The starting design is a 91-residue helical minibinder that rests its third helix against the target, an ABM domain-containing protein from unclassified Chloroflexota.

Target sequence, possibly one domain of the protein: MSQTNAIILRIKADRAKEFERLFKKHQYQNWQKHHAKGGMLAASLTRVAYGVEEEDAKQGGYVNYIVFAKLTNQRAHDAHDNDPDFRAWDEMAEQFQTEGPSVWGGRTILEIG

Starting binder: MSLEELEREFGEIERKFRKIKKQYRRYKKNGGSGNSDELLAIVKEFRKEVIELYKKFKAEDLKADQRYMLKNLRFWIKEMKDWEEELERNR

This is the structural model for those sequences.
Amino acid sequence: MSQTNAIILRIKADRAKEFERLFKKHQYQNWQKHHAKGGMLAASLTRVAYGVEEEDAKQGGYVNYIVFAKLTNQRAHDAHDNDPDFRAWDEMAEQFQTEGPSVWGGRTILEIG
Amino acid sequence: MSLEELEREFGEIERKFRKIKKQYRRYKKNGGSGNSDELLAIVKEFRKEVIELYKKFKAEDLKADQRYMLKNLRFWIKEMKDWEEELERNR
């Protein structure tokens, strides 16, 4: 049964462009690798443009990003999260964050696509 | 200590952190007036609790989907350190 992960990252506004470039250079390639292996069914990085928290983000000097990932099963999730390439990215990416991530995950019950 | 027990402690600490953060935000909205000495004492004591829990989590072999808890504990410690410094300046 597939799993859905949703994560909110809060990234220093003055470093958001650099974060996006490095995400594309490193984590996006990690996603492509796991997608090619069949474990990562879908993934996306979205820079938030609107929402209830956007005034707080402006005042706090950060930009919200939505990370969405769909994984085939728990084994695929563990394979991605234990991958040294991901762990290196996760550690490097911490410098851009203004606070810890908000993390949700669960089994996918319904979907189209 | 079992991983289930550590996760329960994390939930309790997260709830306390949200309450204290609300107190700090109220203090900031009021221009730093009020009981800064009392709030400073609360923050200092709570940061010690969070550090102790962080050490317990760090000593465990966490599963991949548990590592975000360790990261959040680290951020909360840093956040509260910043609050302490501001509260000290306003004494």

Binder Ala64 and Arg67 meet target Asp81, while binder Tyr68, Asn72 and Phe75 lie along the target's loop and strand from Gln97 to Val103. Binder Lys71 forms salt bridges with target Asp90 and Glu94, and binder Arg74 also pairs with that glutamate. All structures and binding changes here are computed from modelled interfaces, not measured.

Each mutant is built from and compared with the current lead, initially this design. Residues belong to the binder unless marked as the target's.

What happens with Arg67Lys and Phe75Leu in helix 3? Arg67 hydrogen-bonds to target Asn82 and the backbone of target Asp81, and Phe75 rests against target Glu94, Gln97, Glu99 and Gly100.

Prediction: The mutant is expected to bind far more weakly and is dropped. It cannot be placed reliably on the target. Losing the broad ring or arginine's hydrogen bonds could be responsible, but the effects cannot be separated.

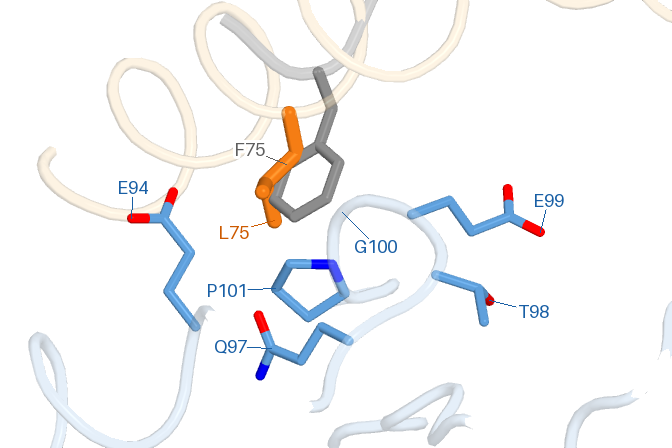
Phe75Leu is shown with target Glu94 and Gln97 through Pro101, with the old side chain gray, the new one orange and target residues blue. Throughout, dashed lines are the polar contacts of just the one model drawn; only those that persist from model to model count as bonds in the text.

How do Phe17Tyr, Arg25Tyr, Ala64Pro and Asp65Ser fare together? Phe17 and Arg25 in helix 1 have no lasting contacts. In helix 3, Ala64 touches target Asp81 and Asp65 grazes target Gln74 and His77.

Prediction: This mutant outperforms the start in silico and becomes the current lead. Tyr17 hydrogen-bonds to target Glu99, Tyr25 lies against target Asp56, Gln59 and Gly60, and Pro64 meets target Asp78 and Asn82. Ser65 stays marginal. The unchanged Arg18 now engages target Glu99 and Ser102, though near the like-charged target Arg10. Recruiting helix 1 plausibly contributes, but no single replacement can take the credit.

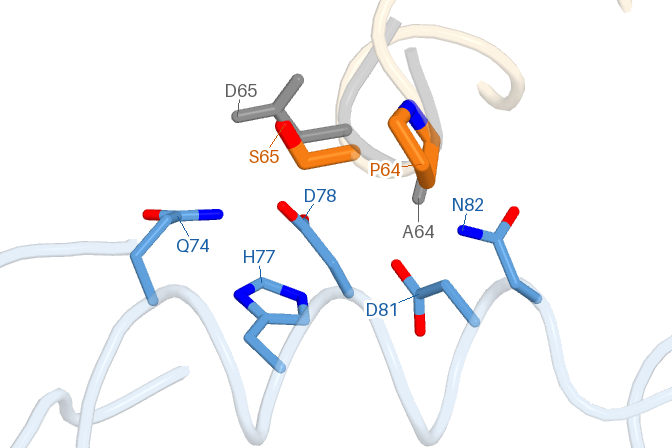
Ala64Pro and Asp65Ser appear with target Gln74, His77, Asp78, Asp81 and Asn82.

What does Glu14Asp do in helix 1, where the glutamate only brushes target Ser102?

Prediction: It is expected to help and is carried forward. Aspartate keeps the charge on a shorter side chain and makes no persistent contact, so the contacts do not explain the gain.

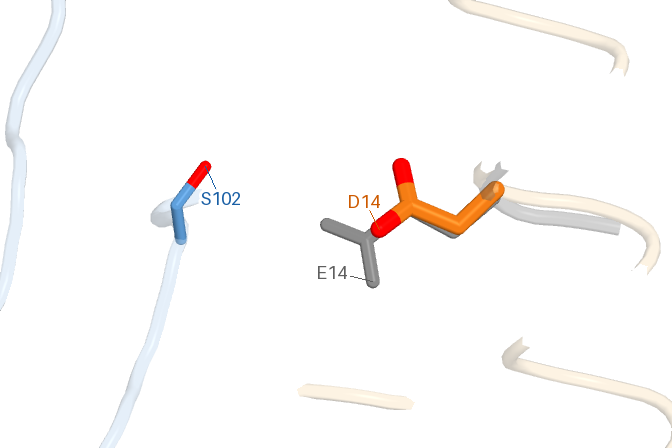
Glu14Asp is drawn with target Ser102.

What if Phe75Tyr adds a hydroxyl to the ring lying against target Glu94 and the target's Gln97 to Gly100 loop?

Prediction: The mutant is predicted to bind far more weakly, so Phe75 stays. Tyrosine hydrogen-bonds to target Gln97 and the backbone of target Glu94 but no longer touches target Thr98, and Tyr25 loses target Gln59. Accommodating the hydroxyl and stripping its water may cost more than the new bonds repay.

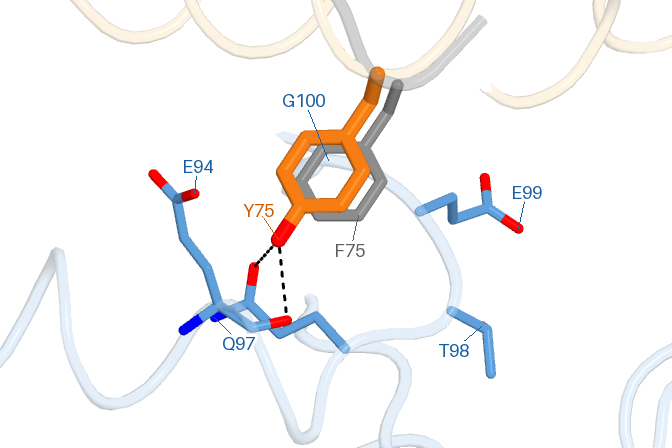
Phe75Tyr is shown beside target Glu94 and Gln97 through Gly100.

What comes of Lys21His with Tyr68Ile? Lys21 in helix 1 forms salt bridges with target Glu53 and Glu99 and hydrogen-bonds to target Tyr62. Tyr68 leans on target Val103.

Prediction: The pair underperforms badly in silico and is discarded. Ile68 still touches target Val103, but His21 has no lasting partner, and Tyr17 and Arg18 lose contacts with target Glu99. A shorter, mostly neutral histidine probably cannot sustain lysine's network, although Ile68 may share the blame.

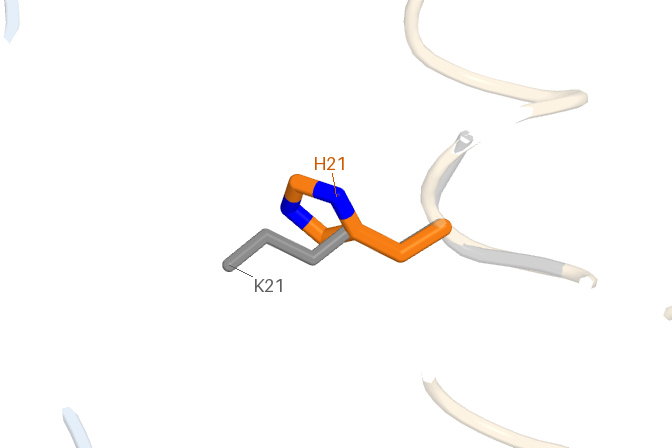
Lys21His is shown with the old binder laid onto the new pose and no target residue near enough to draw.

How does Lys29Tyr fare in helix 1, where the lysine only skims target Glu55 and Gln59?

Prediction: It is expected to hurt and is not kept. Tyr29 rests on target Gln59 and hydrogen-bonds to its backbone, but Tyr25 loses target Asp56. The new ring may disturb its neighbour one helical turn away.

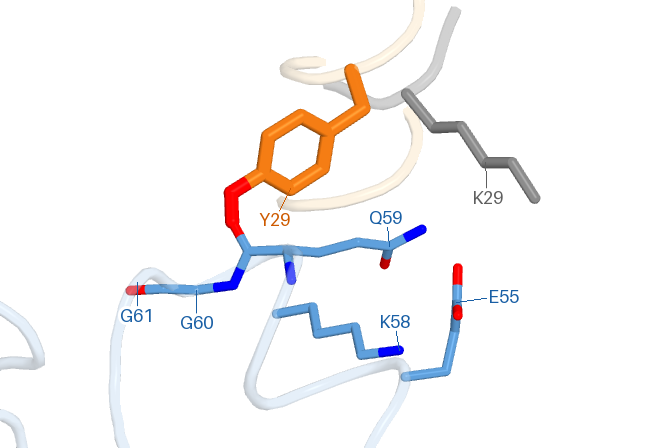
Lys29Tyr appears with target Glu55 and Lys58 through Gly61.

What follows from Lys28Gln and Glu79Asn? Lys28 in helix 1 has no regular partner, and Glu79 in helix 3 grazes target Thr98.

Prediction: The mutant is predicted to bind more tightly and becomes the current lead. Gln28 hydrogen-bonds to target Gln59, and Asn79 to the backbone of target Thr98. Lys71 and Asn72 gain contacts with target Gly100, while Tyr17 and Lys71 lose close contact with target Glu99 and Glu94, respectively. Neutral amides may suit these edges of the interface, though neither is tested alone.

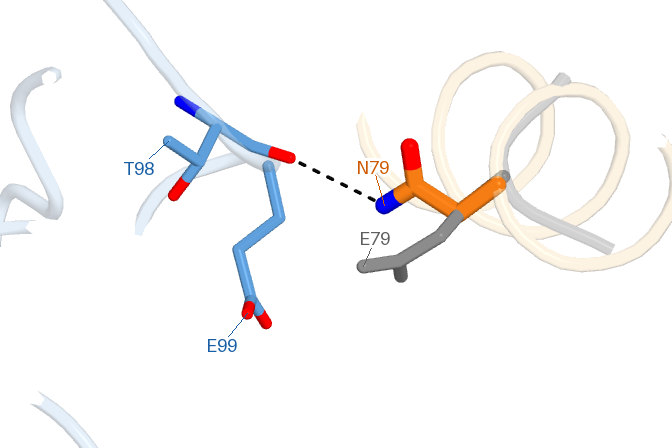
Glu79Asn is drawn beside target Thr98 and Glu99.

Does Lys22Arg matter, given that this helix 1 lysine forms a salt bridge with target Asp56?

Prediction: Computed binding is about the same, and Lys22 stays. Arginine makes the same bridge, suggesting that either positive side chain serves.

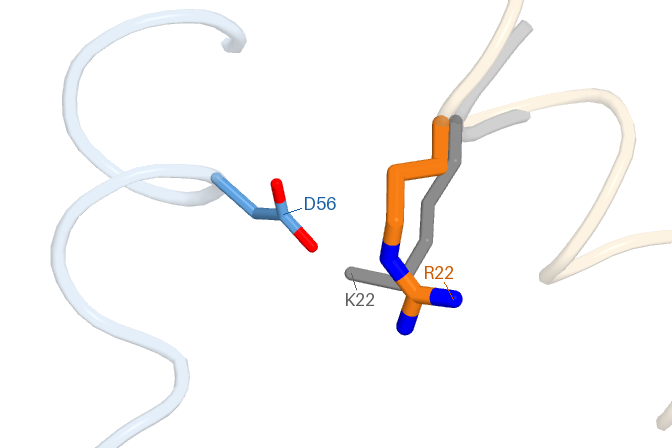
Lys22Arg is shown with target Asp56.

What about Lys29Gln with Arg67Asp? Lys29 brushes target Gln59, while Arg67 hydrogen-bonds to target Asp81 and Asn82 and sits near target Arg87.

Prediction: The mutant roughly ties the current lead in silico and is not adopted. Gln29 hydrogen-bonds to target Gln59, Asp67 has no steady partner, and Pro64 loses target Asn82. Gains and losses may cancel, or these contacts may matter little.

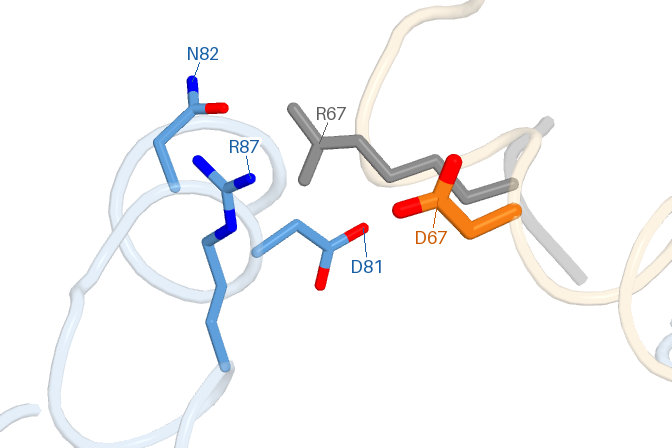
Arg67Asp appears with target Asp81, Asn82 and Arg87.

How do Lys29Tyr, Arg67Trp, Phe75Asn and Asn79Phe combine? Lys29 skims target Gln59, Arg67 bonds to target Asp81 and Asn82, Phe75 covers the target's Gln97 to Gly100 loop, and Asn79 bonds to that loop's backbone.

Prediction: They are expected to hurt greatly, and none is kept. No trustworthy bound arrangement emerges, so contacts cannot explain the result. Removing the Phe75 ring is one suspect, and Lys29Tyr has already underperformed alone.

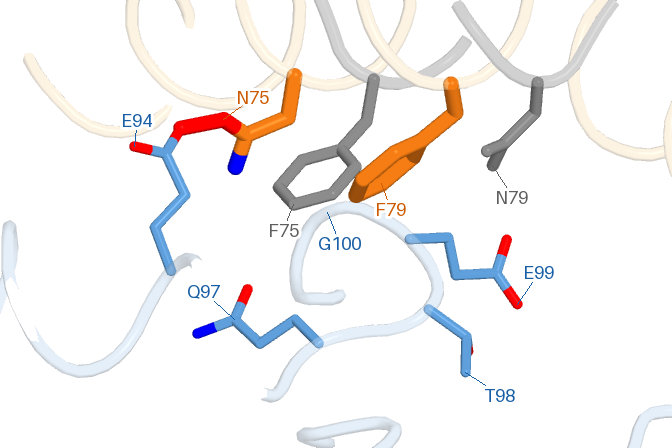
Phe75Asn and Asn79Phe are shown with target Glu94 and Gln97 through Gly100.

What is the effect of Asn35Asp, at a loop position with no lasting target contact?

Prediction: Little change in binding is expected, and the current lead stands. Asp35 also finds no partner, which probably explains the tolerance. Pro64 loses contact with target Asp81 at no evident cost.

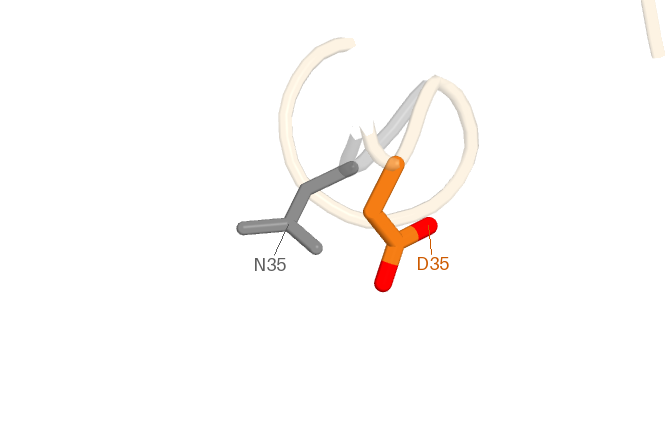
Asn35Asp is shown with no target residue close enough to draw.

What happens with Tyr68Arg and Arg74Leu? Tyr68 sits on target Val103, and Arg74 forms a salt bridge with target Glu94.

Prediction: This mutant is predicted to bind much more weakly and is set aside. Arg68 trades the valine contact for a salt bridge with target Asp81, and Leu74 has no steady partner. Tyr25 gains target Tyr62, but Pro64 loses target Asn82 and Arg67 loses its hydrogen bonds. The new charge pair seemingly cannot make up for the combined losses.

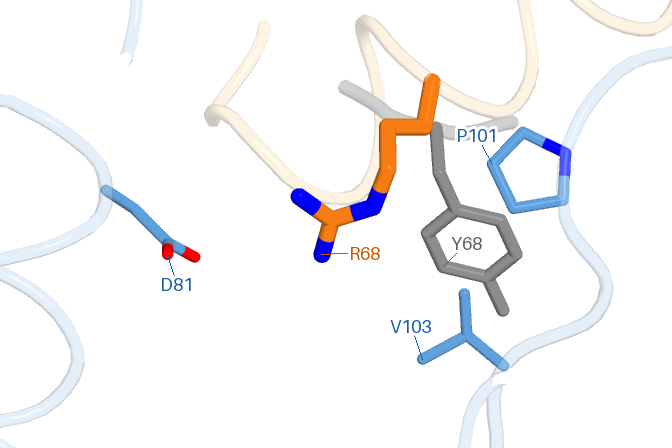
Tyr68Arg is drawn with target Asp81, Pro101 and Val103.

What does Arg89Lys do near the end of helix 3, where the arginine has no regular target contact?

Prediction: It performs about equally in silico and is not retained. Lys89 preserves the charge and likewise stays out of the interface.

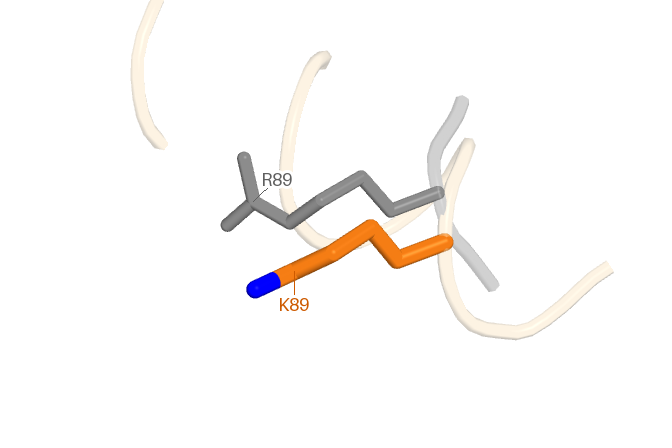
Arg89Lys appears without any target residue in drawing range.

How do Val50Ser in helix 2 and Ile77Val in helix 3 fare, when neither original residue steadily touches the target?

Prediction: Together they are expected to help, and the mutant becomes the current lead. Neither new residue joins the interface. Elsewhere, Tyr17 settles against target Glu99 and Lys71 gains close contact and a salt bridge with target Glu94, while Lys71 and Asn72 give up contacts with target Gly100. Smaller side chains might shift the helices, but any such effect is indirect and uncertain.

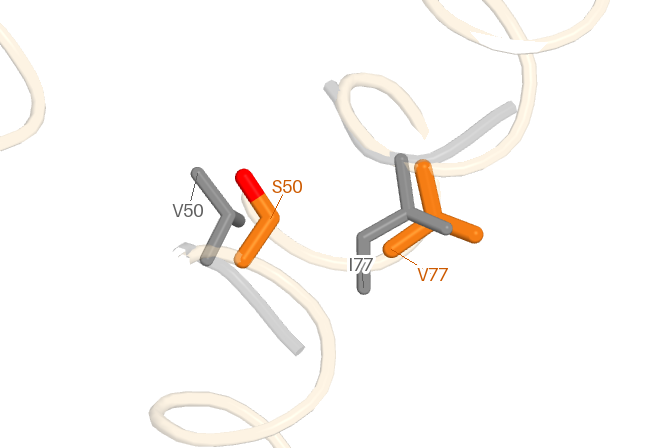
Val50Ser and Ile77Val are shown with no target residue near enough to include.

What results from Arg67Ala with Lys71Glu? Arg67 hydrogen-bonds to target Asn82. Lys71 bridges target Asp90 and Glu94, hydrogen-bonds to target Gln97 and touches target Pro101.

Prediction: The mutant underperforms in silico and is dropped. Ala67 has no lasting contact. Glu71 still reaches target Gln97 and Pro101, but puts a negative charge beside the two acids. Repulsion is the likelier cause, since losing Arg67 was tolerated alongside Lys29Gln, though neither replacement is isolated here.

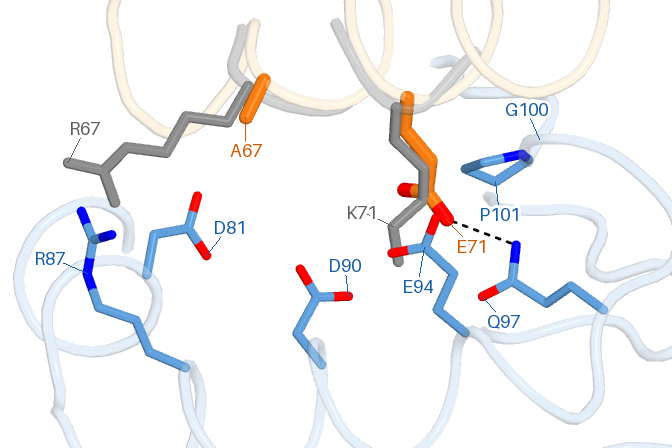
Lys71Glu and Arg67Ala appear with target residues including Asp81, Arg87, Asp90 and Glu94.

What if Glu12Arg reverses a helix 1 charge that has no steady partner on the target?

Prediction: Modelled binding hardly changes, and Glu12 stays. Arg12 makes no lasting contact either, so its charge probably lies too far from the interface to matter.

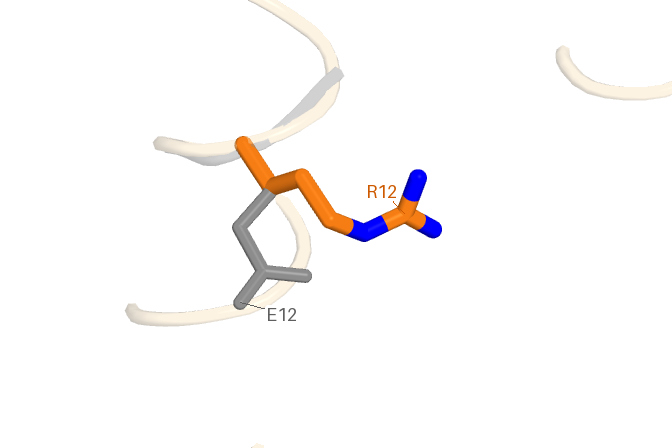
Glu12Arg is drawn with no target residue nearby.

What do Lys21Ala, Lys22Leu, Tyr68Phe and Phe75His do together? Lys21 engages target Tyr62 and Glu99, Lys22 pairs with target Asp56, Tyr68 touches target Val103, and Phe75 covers target Glu94 and the adjoining loop.

Prediction: The mutant is predicted to bind far more weakly and is rejected. Ala21 loses its partners, Leu22 touches target Asp56 without a salt bridge, and Phe68 keeps target Val103. His75 hydrogen-bonds to target Glu94 but loses target Thr98. Tyr25, Gln28 and Lys71 also shed contacts. Removing positive charges from an acidic site and making the ring at 75 polar could both contribute.

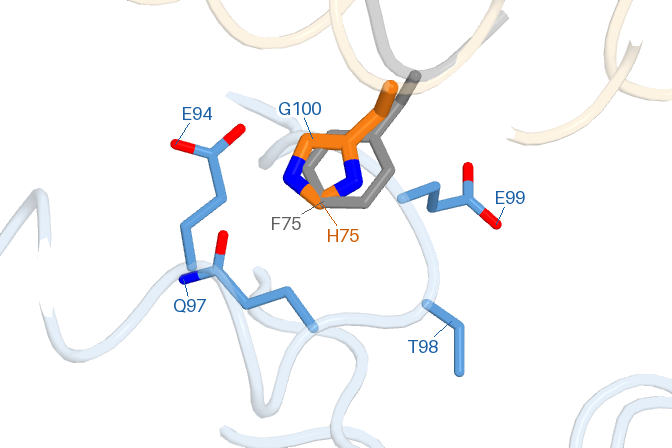
Phe75His is shown beside target Glu94 and Gln97 through Gly100.

How about Lys22Phe, Pro64Ile, Arg67Asn and Arg74Lys? Lys22 and Arg74 form salt bridges with target Asp56 and Glu94, respectively, while Pro64 and Arg67 meet target Asn82.

Prediction: The combination underperforms by a wide margin in silico, leaving the current lead in place. Phe22 and Asn67 lack steady contacts, Ile64 rests on target Asp81, and Lys74 only grazes target Glu94. Lys71 loses that glutamate too, and Tyr17 leaves target Glu99. The lost salt bridges are a plausible cause, though no single replacement can be blamed.

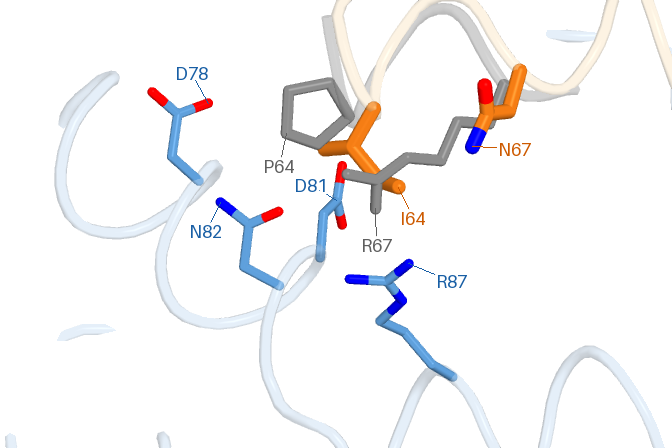
Pro64Ile and Arg67Asn appear with target Asp78, Asp81, Asn82 and Arg87.

What comes of Arg8Ala with Lys22Arg in helix 1? Arg8 has no regular contact, and Lys22 pairs with target Asp56.

Prediction: The pair is expected to make little difference and is not kept. Ala8 stays out of the interface, and Arg22 preserves the pairing. Lys71 loses its salt bridge with target Glu94, which suggests that this bridge alone is not decisive.

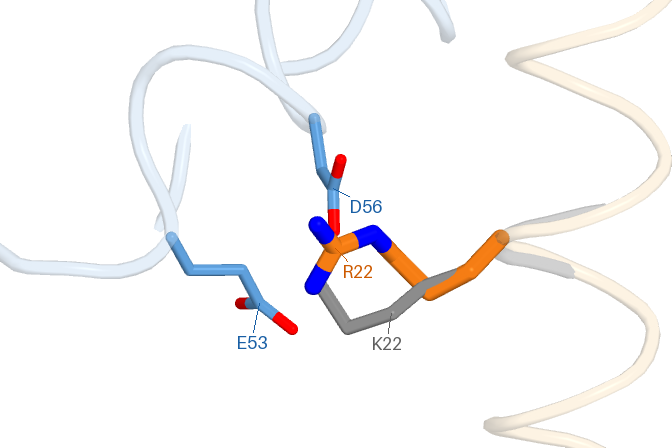
Lys22Arg is drawn with target Glu53 and Asp56.

The best design overall carries Glu14Asp, Phe17Tyr, Arg25Tyr, Lys28Gln, Val50Ser, Ala64Pro, Asp65Ser, Ile77Val and Glu79Asn. It is predicted to bind far more tightly than the start, with a confidently modelled interface.

Final binder: MSLEELEREFGEIDRKYRKIKKQYYRYQKNGGSGNSDELLAIVKEFRKESIELYKKFKAEDLKPSQRYMLKNLRFWVKNMKDWEEELERNR

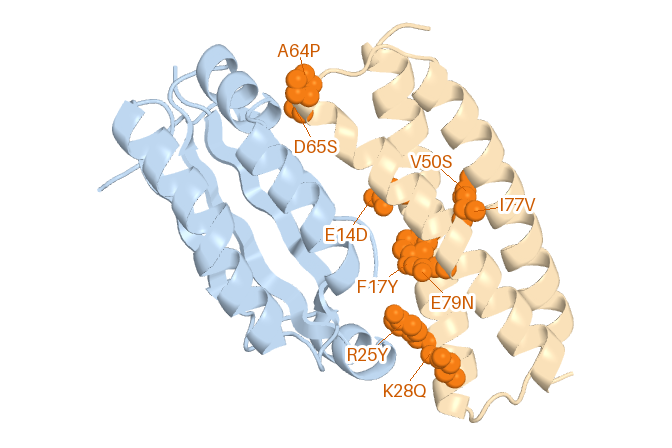
The final complex is shown with the target pale blue, the binder pale orange and side chains that differ from the start as orange spheres.

What does this target want from a binder? The predictions favor two helices laid against its largely acidic surface. On helix 3, they favor a nonpolar phenylalanine ring at 75 over the target's Gln97 to Gly100 loop, with the amides Asn72 and Asn79 bonding to nearby target backbone. Positive Lys71 and Arg74 complement the target's Asp90 and Glu94 patch. Tyr68 on target Val103 and Pro64 on target Asn82 extend this face, though neither position is tested alone.

On helix 1, the predictions favor lysine at 21 for target Tyr62 and Glu99, and lysine or arginine at 22 for target Asp56. Tyrosines at 17 and 25 supply broad contact surfaces, while Arg18 and Gln28 add hydrogen bonds.

They argue against tyrosine at 75 or 29 and, less directly, against other replacements of Phe75, an acid at 71, or removing positive charge at 21, 22 or 74. An extra hydrogen bond or salt bridge does not ensure tighter predicted binding, so each is best weighed against the contacts it displaces.